The target is a DUF4177 domain-containing protein from Halobacteriales.

Target sequence: MESMADQQFEYRVEPVFLSPTELRNEQYKIQDLLNELAEEGWVYEDTAVVDPSSLLIFFRQPIES

Starting antibody Fv, with heavy (HC) and light (LC) chains each numbered sequentially: VH: QVQLVQSGAEVKKPGASVKVSCKVSGYTITEHPTHWVRQAPGKGLEWMGGFNPDTGTPIYAQKFQGRVTMTEDTSTDTAYMELSSLRSEDTAVYYCATLTRIDGGYNTLAPWGQGTLVTVSS VL: QSVVTQPPSVSAAPGQKVTISCSGSSSKIGSSPVSWYQQLPGTAPKLLIYDNNKRPSGIPDRFSGSKSGTSATLGITGLQTGDEADYYCGTFKAYRKTTVFGGGTKLTVL

In silico complex, binder last:
């Protein structure tokens, strides 16, 4: 019943661009994104660093039948 | 000395447009984003839109999307907010404010312009 | 409708102290630093507190701010009749680049 193999997911990838001189503001960009998407049912999955100024943040949520 | 000075009060009929100006001094207008907030009589503050501090392009509150245009004239250091298809419920004081970071802190709105009363009546 | 809640009014006698709360969901007030704005009758709003608890130059130290979780508080001690005003909390949302305001609190000094 709770088998991972039976659950399908929708994925969402959000680019986040960083300002290297203002880490405090970048913190709140990521926190706001995570909290807003969590309220919409998205679960954080992973982060990829593309270059020194760019992240891709991966989210998923269950697909309803 | 940073200062925002707005254009004078306006009286408009329903269906018309209004364009409010906000002249900044003490900095070059592209250095800090200008944001717009309105306040209907007896009501609270309502954010309308403003310039994205990362890209310098305008972002509008969804309620005003399609009716509002925000621009800047860098040669005069003046911001503009134009609201079209006016209705009686658009009667309000319209404020410009500067989105800034004090002492490297988090974004906040300061200073504010003196406000521009726009009255929409038939 | 406002998604950031403030009491509609508070009152206290001159010389007393008062607190004004500001609360919302994680996606609204959340972890973002809060600003407080004072609007005296017939005037534009003025920044009173930024970064949760810092005062801009010219704001007396009887005004204070704090934030815990999704709740922020403005404190005013030594109330004066000149403190009668509307007080708004607000925060900038860094991802979408919008500002969210509380509904405002009318302070009456009796």
């Amino acid at each position: 019943m709770e088998s991972m193999a039976d659950q399908q997911f929708e994925y969402r990838v959000e680019p986040v661009f960083l300002s290297p001189t203002e880490l405090r503001n970048e913190q709140y960009k990521i926190q706001d994104l995570l909290n807003e998407l969590a309220e919409e049912g998205w679960v954080y999955e992973d982060t990829a660093v593309v270059d020194p100024s760019s992240l891709l943040i991966f989210f998923r949520q269950p697909i309803e039948s | 000395q940073v200062q925002l000075v707005q254009s004078g009060a306006e009286v408009k009929k329903p269906g018309a447009s209004v364009k409010v100006s906000c002249k900044v001094s003490g900095y070059t207008i592209t250095e800090h984003p200008t944001h717009w907030v309105r306040q209907a009589p007896g009501k609270g503050l309502e954010w309308m839109g403003g310039f994205n501090p990362d890209t310098g392009t305008p972002i509008y509150a969804q309620k005003f999307q399609g009716r509002v245009t925000m621009t800047e004239d860098t040669s005069t250091d003046t911001a503009y907010m134009e609201l079209s298809s006016l209705r009686s419920e658009d009667t309000a004081v319209y404020y410009c404010a500067t989105l800034t970071r004090i002492d490297g802190g988090y974004n906040t709105l300061a200073p504010w312009g003196q406000g521009t009363l726009v009255t929409v009546s038939s | 409708q406002s998604v950031v809640t403030q009491p509609p009014s508070v009152s206290a006698a001159p010389g007393q102290k008062v607190t004004i709360s500001c609360s919302g969901s994680s996606s609204k007030i959340g972890s973002s630093p809060v600003s407080w704005y004072q609007q005296l009758p017939g005037t534009a709003p003025k920044l009173l507190i930024y970064d949760n608890n810092k005062r801009p130059s010219g704001i007396p130290d009887r005004f204070s701010g704090s934030k815990s979780g999704t709740s922020a508080t403005l404190g005013i001690t030594g109330l004066q009749t000149g403190d009668e005003a509307d007080y708004y909390c607000g925060t900038f949302k860094a991802y979408r680049k919008t500002t969210v305001f509380g509904g405002g609190t009318k302070l009456t000094v009796l």

All structures and binding effects described here are computed predictions, and none is an experimental result.

The first variant makes two substitutions in CDR-L1, LC Ser26→Gln and LC Ser27→Asn. Both serines lie against a target helix, the former on Asn35 and the latter on Glu36 and Glu39, with a hydrogen bond to Glu39. Predicted affinity is essentially unchanged, and the starting design is kept. LC Asn27 still rests on both glutamates but loses the hydrogen bond, while the backbone of LC Gln26 gains one to Glu39, so the exchanges may offset each other.

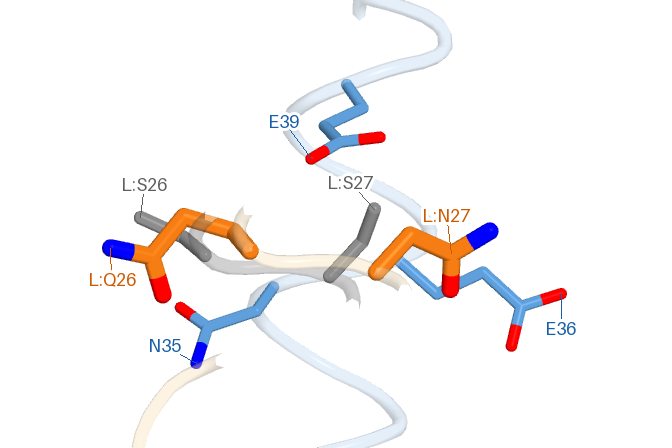
LC Ser26→Gln and LC Ser27→Asn beside target Asn35, Glu36 and Glu39, with old side chains in gray, new ones in orange and target residues in blue. Throughout, dashed lines are the polar contacts of just the one model drawn; the discussion ignores those that don't recur across predictions.

HC Tyr106→His is next combined with LC Ser32→Phe. The tyrosine, in CDR-H3, lies against target Tyr28, and the serine hydrogen-bonds to target Asp32. Predicted affinity decreases. The complex cannot be placed reliably, so the new contacts are unknown. Phenylalanine cannot reproduce the serine's bond, and histidine offers less hydrophobic surface than tyrosine; either could contribute.

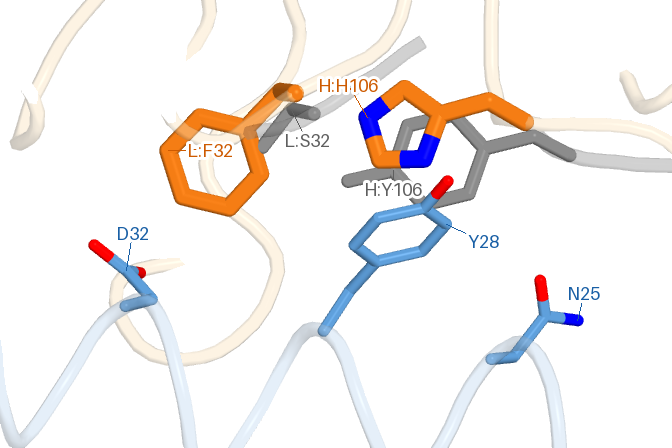
LC Ser32→Phe and HC Tyr106→His with target Asn25, Tyr28 and Asp32.

The third variant carries HC Gly105→Ala and LC Lys97→Gln. The glycine has no stable contact, and the lysine, in CDR-L3, sits near the like charge of target Lys29. Predicted affinity increases, making this the best design so far. HC Ala105 nestles against Arg24, Asn25 and Tyr28 of the target helix, and the backbones of HC Ile102 and HC Tyr106 bond to target Arg24 and Asn25, respectively. HC Tyr106 no longer lies on target Tyr28, nor LC Arg96 on target Glu36, and LC Gln97 makes no lasting contact. A well-placed methyl group and relief of charge repulsion are both plausible causes.

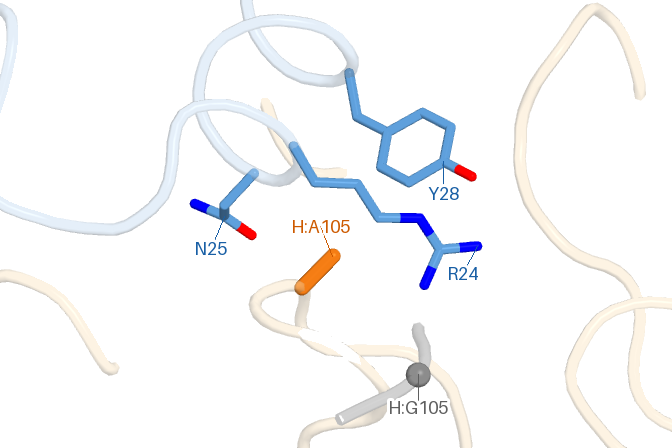
HC Gly105→Ala against target Arg24, Asn25 and Tyr28, with the old binder laid onto the new pose.

On this new background, LC Ser31→Val is paired with LC Tyr95→Ile. The serine hydrogen-bonds to target Gln31. The tyrosine bonds to Glu14 on a target strand, lies on helix residues Lys29 and Leu33, and reaches Asp32 through its backbone. The pair decreases predicted affinity and yields no trustworthy model of the complex. Both side chains lose their hydroxyls, and isoleucine is probably too short to span helix and strand.

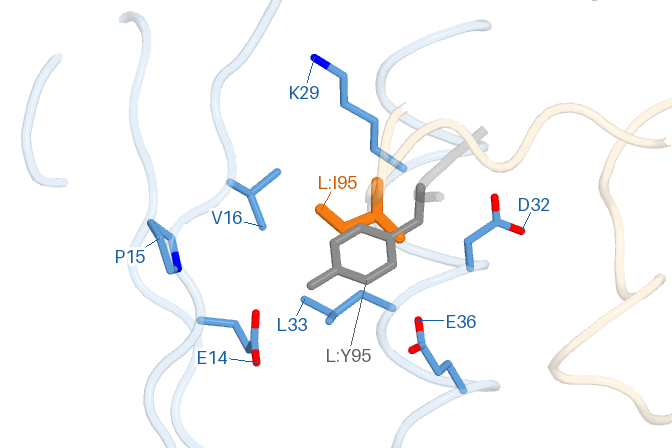
LC Tyr95→Ile among target Glu14, Pro15, Val16, Lys29, Asp32, Leu33 and Glu36.

HC Asp103→Trp and LC Pro33→Leu replace an aspartate that only grazes target Glu22 and Arg24 and a proline that rests on target Tyr28. A decrease in predicted affinity follows. The tryptophan lies on target Arg24, the leucine keeps the Tyr28 contact, and LC Ser31, Tyr95 and Arg96 gain interactions. However, the bonds from HC Tyr106 to target Asn25 and from LC Ser32 to target Asp32 disappear. Added bulk or the loss of proline's rigidity may shift the loops, though the contacts do not settle the matter.

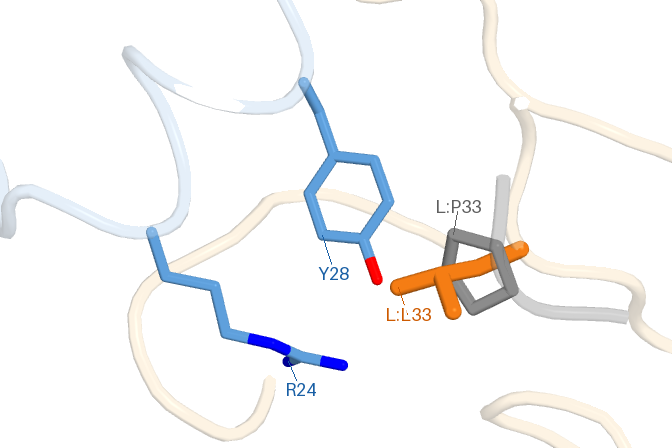
LC Pro33→Leu beside target Arg24 and Tyr28.

Another variant combines HC Ile102→Tyr, HC Asp103→Ser and LC Ser27→Val. The isoleucine's backbone bonds to target Arg24, the aspartate is peripheral, and the serine touches target Glu36 and bonds to Glu39. Predicted affinity decreases. Neither new HC residue holds a contact, and the valine meets target Glu39 without bonding to it. CDR-H3 appears to rearrange: HC Tyr106 and Asn107 gain contacts around target Asn25, but HC Ala105 leaves the helix, which may be the greater cost.

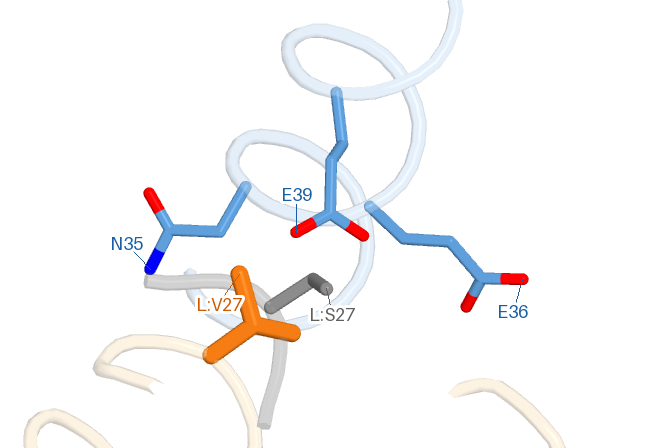
LC Ser27→Val beside target Asn35, Glu36 and Glu39.

HC Gly104→Trp is then tested with LC Ser27→Ile. The glycine's backbone bonds to target Glu22 and to the backbone of target Asn25, while the serine bonds to target Glu39. Here predicted affinity decreases. The tryptophan merely brushes target Thr21, and the isoleucine has no stable partner. New polar contacts form elsewhere, but HC Ile102 and Tyr106 lose their backbone bonds and HC Ala105 leaves target Tyr28. A large side chain probably hinders the close approach of CDR-H3.

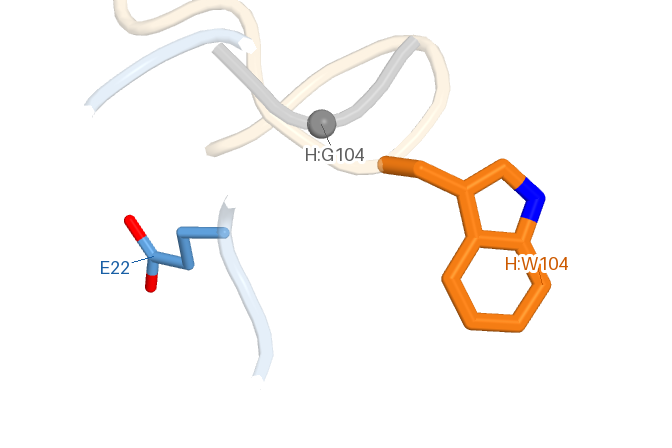
HC Gly104→Trp near target Glu22.

HC Arg101→Asn and LC Lys28→Thr remove two positive charges. The arginine, initially salt-bridged to Glu22 in a target loop, now hardly reaches it, and the lysine has no regular partner. With these substitutions predicted affinity increases, and both are carried forward. Neither new residue makes a persistent contact. Instead, LC Ser31 bonds to target Asn35, and LC Lys93 lies against target Asp32 and forms a salt bridge with Glu36, while LC Ser32 loses its bond to Asp32. The benefit seems indirect, perhaps from better seating of the LC loops.

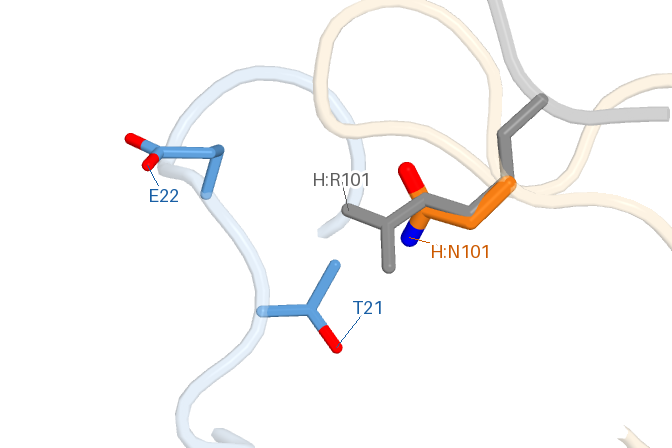
HC Arg101→Asn near target Thr21 and Glu22.

The next variant introduces HC Ala105→Asn and LC Asp51→Trp. The alanine sits against target Arg24, Asn25 and Tyr28, and the aspartate, in CDR-L2, forms a salt bridge with that same arginine. Predicted affinity decreases sharply. The asparagine bonds to target Arg24 and the tryptophan lies on Arg24 and Tyr28, but the salt bridge is gone, as are the backbone bonds of HC Ile102, Gly104 and Tyr106. Larger residues in this corner probably push CDR-H3 away from the helix.

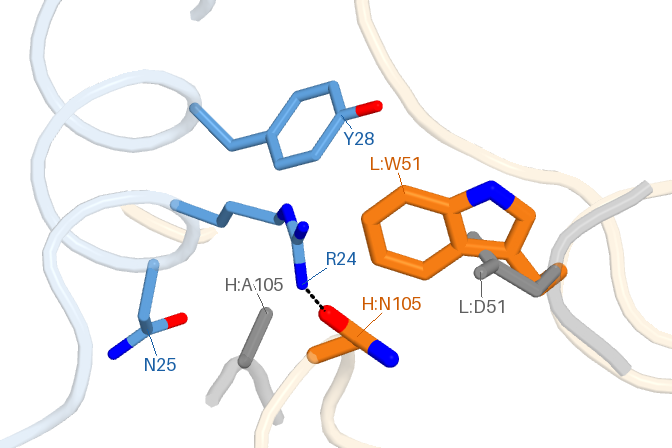
HC Ala105→Asn and LC Asp51→Trp with target Arg24, Asn25 and Tyr28.

LC Ser31→Arg and LC Tyr95→Lys put long, positive side chains in place of two hydroxyl-bearing ones. The serine touches target Gln31 and bonds to Asn35. The tyrosine now contacts target Pro15, Val16, Lys29, Asp32 and Leu33 and bonds to Glu14 and the Pro15 backbone. The result is a large decrease in predicted affinity, with no dependable binding geometry. Although the target is acidic, the tyrosine's site is partly hydrophobic and includes a lysine, so it probably suits an aromatic ring better than a positive charge. The arginine may also be too large.

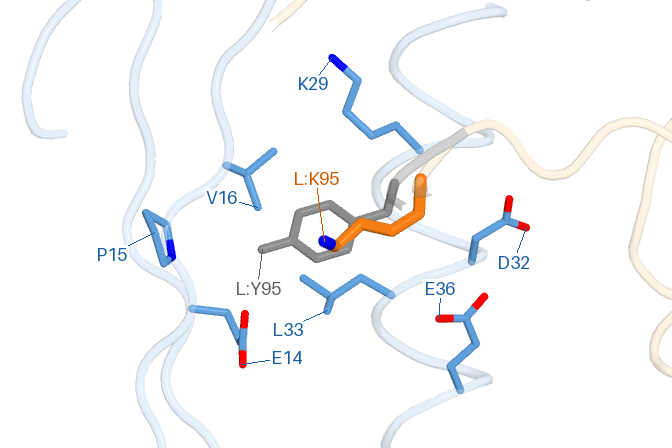
LC Tyr95→Lys among target Glu14, Pro15, Val16, Lys29, Asp32, Leu33 and Glu36.

HC Asp54→Phe accompanies a return to HC Gly104→Trp. The aspartate, in CDR-H2, touches target Phe17, bonds to Ser19 and forms a salt bridge with Lys29; the glycine pairs backbone to backbone with target Asn25. Predicted affinity decreases. The phenylalanine finds no partner. This time the tryptophan keeps the backbone pairing and lies on target Thr21, but HC Tyr106 again loses its bond to Asn25, and LC Arg96 loses its backbone bond to target Asp32. The missing salt bridge and a disturbed CDR-H3 could each be responsible.

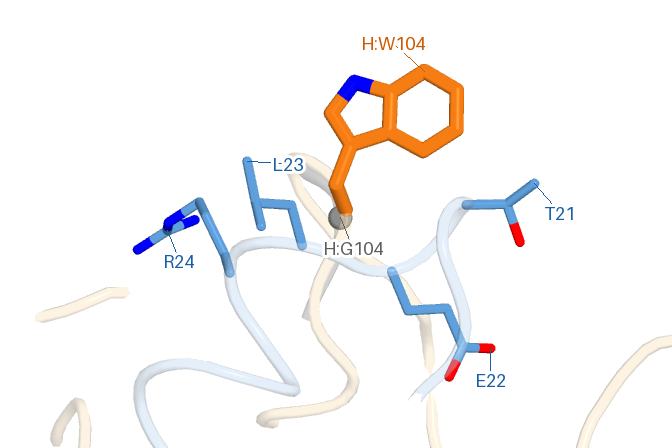
HC Gly104→Trp beside target Thr21, Glu22, Leu23 and Arg24.

LC Ser31→Asp and LC Asp51→Asn change the serine facing target Gln31 and Asn35 and the aspartate paired with target Arg24. Predicted affinity decreases steeply. LC Asp31 keeps the bond to Asn35 but places a negative charge beside target Asp32. LC Asn51 makes no stable contact, HC Ile102 and LC Arg96 lose backbone bonds, and HC Asp54 comes near the like charge of target Glu26. Electrostatics is the likely explanation, since repulsion appears while a salt bridge vanishes.

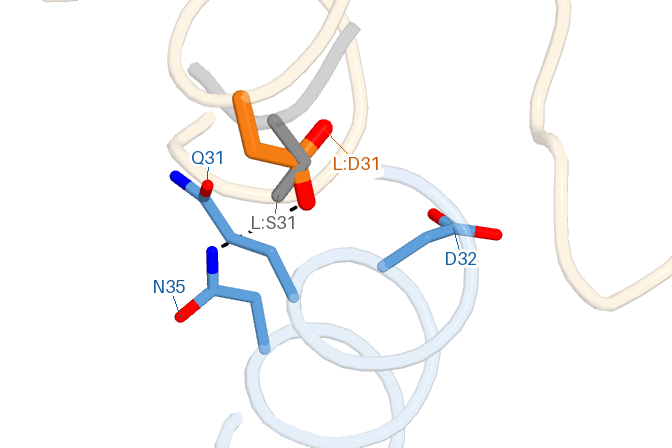
LC Ser31→Asp with target Gln31, Asp32 and Asn35.

HC Gly104→Val is combined with LC Arg96→Val. The glycine bonds to the target Asn25 backbone. The arginine lies near the like charge of target Arg12, but forms a salt bridge with Glu36 and a backbone bond to Asp32. This pair decreases predicted affinity. HC Val104 loses contact, the neighboring backbone bonds break, and HC Ala105 leaves target Tyr28. LC Val96 only skims target Asp32. Any relief from repulsion seems too small to repay these losses.

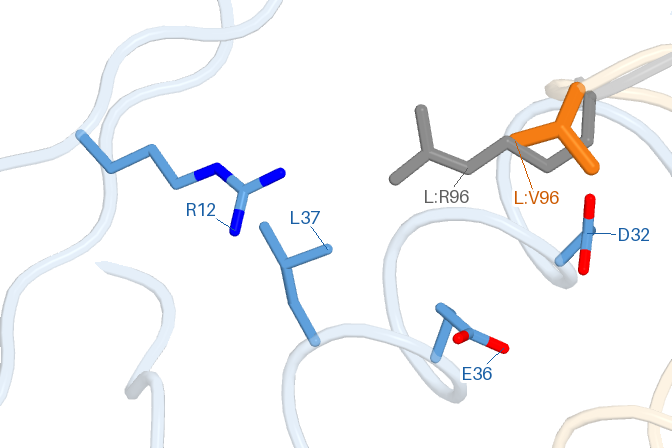
LC Arg96→Val with target Arg12, Asp32, Glu36 and Leu37.

HC Ala105→Pro, HC Tyr106→Ser and LC Arg96→Leu together alter the alanine against the target helix, the tyrosine whose backbone bonds to target Asn25, and the arginine paired with target Glu36. Predicted affinity decreases greatly, and the modelled arrangement is too uncertain to interpret. Proline restricts the backbone, serine removes a ring that may support the loop, and leucine cannot form a salt bridge, but their contributions cannot be separated.

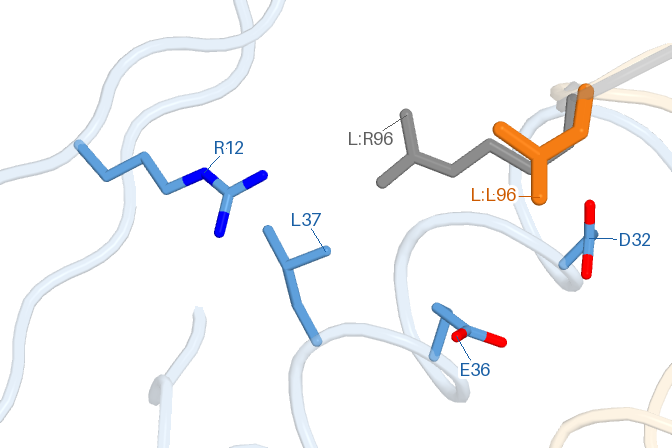
LC Arg96→Leu with target Arg12, Asp32, Glu36 and Leu37.

A further variant carries HC Pro53→Gln, HC Tyr106→Phe and HC Asn107→Leu. The proline has no stable contact, the tyrosine's backbone bonds to target Asn25, and the asparagine scarcely meets target Arg24. Predicted affinity increases, and all three substitutions are retained. HC Phe106 preserves the backbone bond, so the hydroxyl appears dispensable. HC Gln53 lightly touches target Asn25, and HC Leu107 brushes target Arg24 and Tyr28. LC Ser31 gains a backbone bond to target Gln31, while HC Ile102 loses its bond to Arg24. These modest changes do not clearly explain the gain.

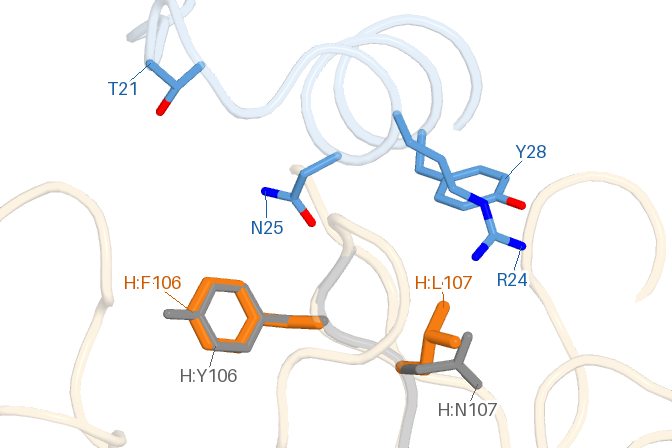
HC Tyr106→Phe and HC Asn107→Leu with target Thr21, Arg24, Asn25 and Tyr28.

This variant is the best overall, combining HC Pro53→Gln, Arg101→Asn, Gly105→Ala, Tyr106→Phe and Asn107→Leu with LC Lys28→Thr and Lys97→Gln. Its predicted affinity is far higher than that of the starting design, although confidence in the modelled interface is only moderate.

Final sequence: VH: QVQLVQSGAEVKKPGASVKVSCKVSGYTITEHPTHWVRQAPGKGLEWMGGFNQDTGTPIYAQKFQGRVTMTEDTSTDTAYMELSSLRSEDTAVYYCATLTNIDGAFLTLAPWGQGTLVTVSS VL: QSVVTQPPSVSAAPGQKVTISCSGSSSTIGSSPVSWYQQLPGTAPKLLIYDNNKRPSGIPDRFSGSKSGTSATLGITGLQTGDEADYYCGTFKAYRQTTVFGGGTKLTVL

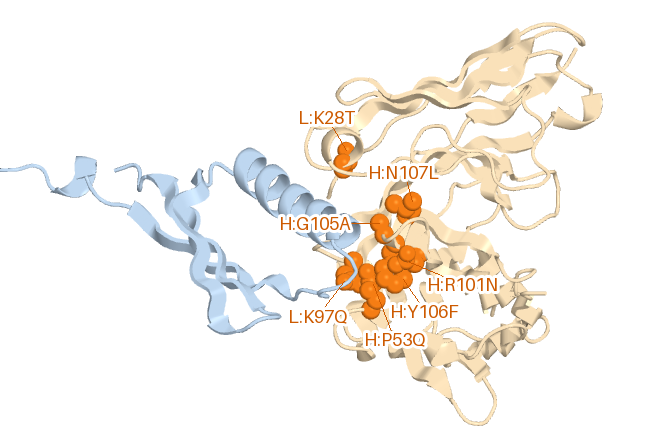
The whole final complex, with the target in pale blue, the binder in pale orange and side chains that differ from the start as orange spheres.

Because substitutions were always made in groups, preferences at single positions remain inferences. The predictions favor a binder that follows the target helix from Arg24 to Glu39. Near target Arg24, Asn25 and Tyr28, they favor a close-fitting CDR-H3, with glycine at HC 104, alanine at HC 105 and a phenyl ring at HC 106. They favor tyrosine at LC 95, spanning the helix and the adjacent strand, and small polar residues at LC 27 and LC 31, facing target Glu39, Gln31 and Asn35. Charges are best matched locally: LC Asp51 with target Arg24, HC Asp54 with target Lys29, and LC Lys93 and Arg96 with the acidic patch of target Asp32 and Glu36. The predictions argue against added bulk at HC 104 and 105, hydrophobic replacements for these polar and charged residues, and like charges beside target Lys29 or Asp32.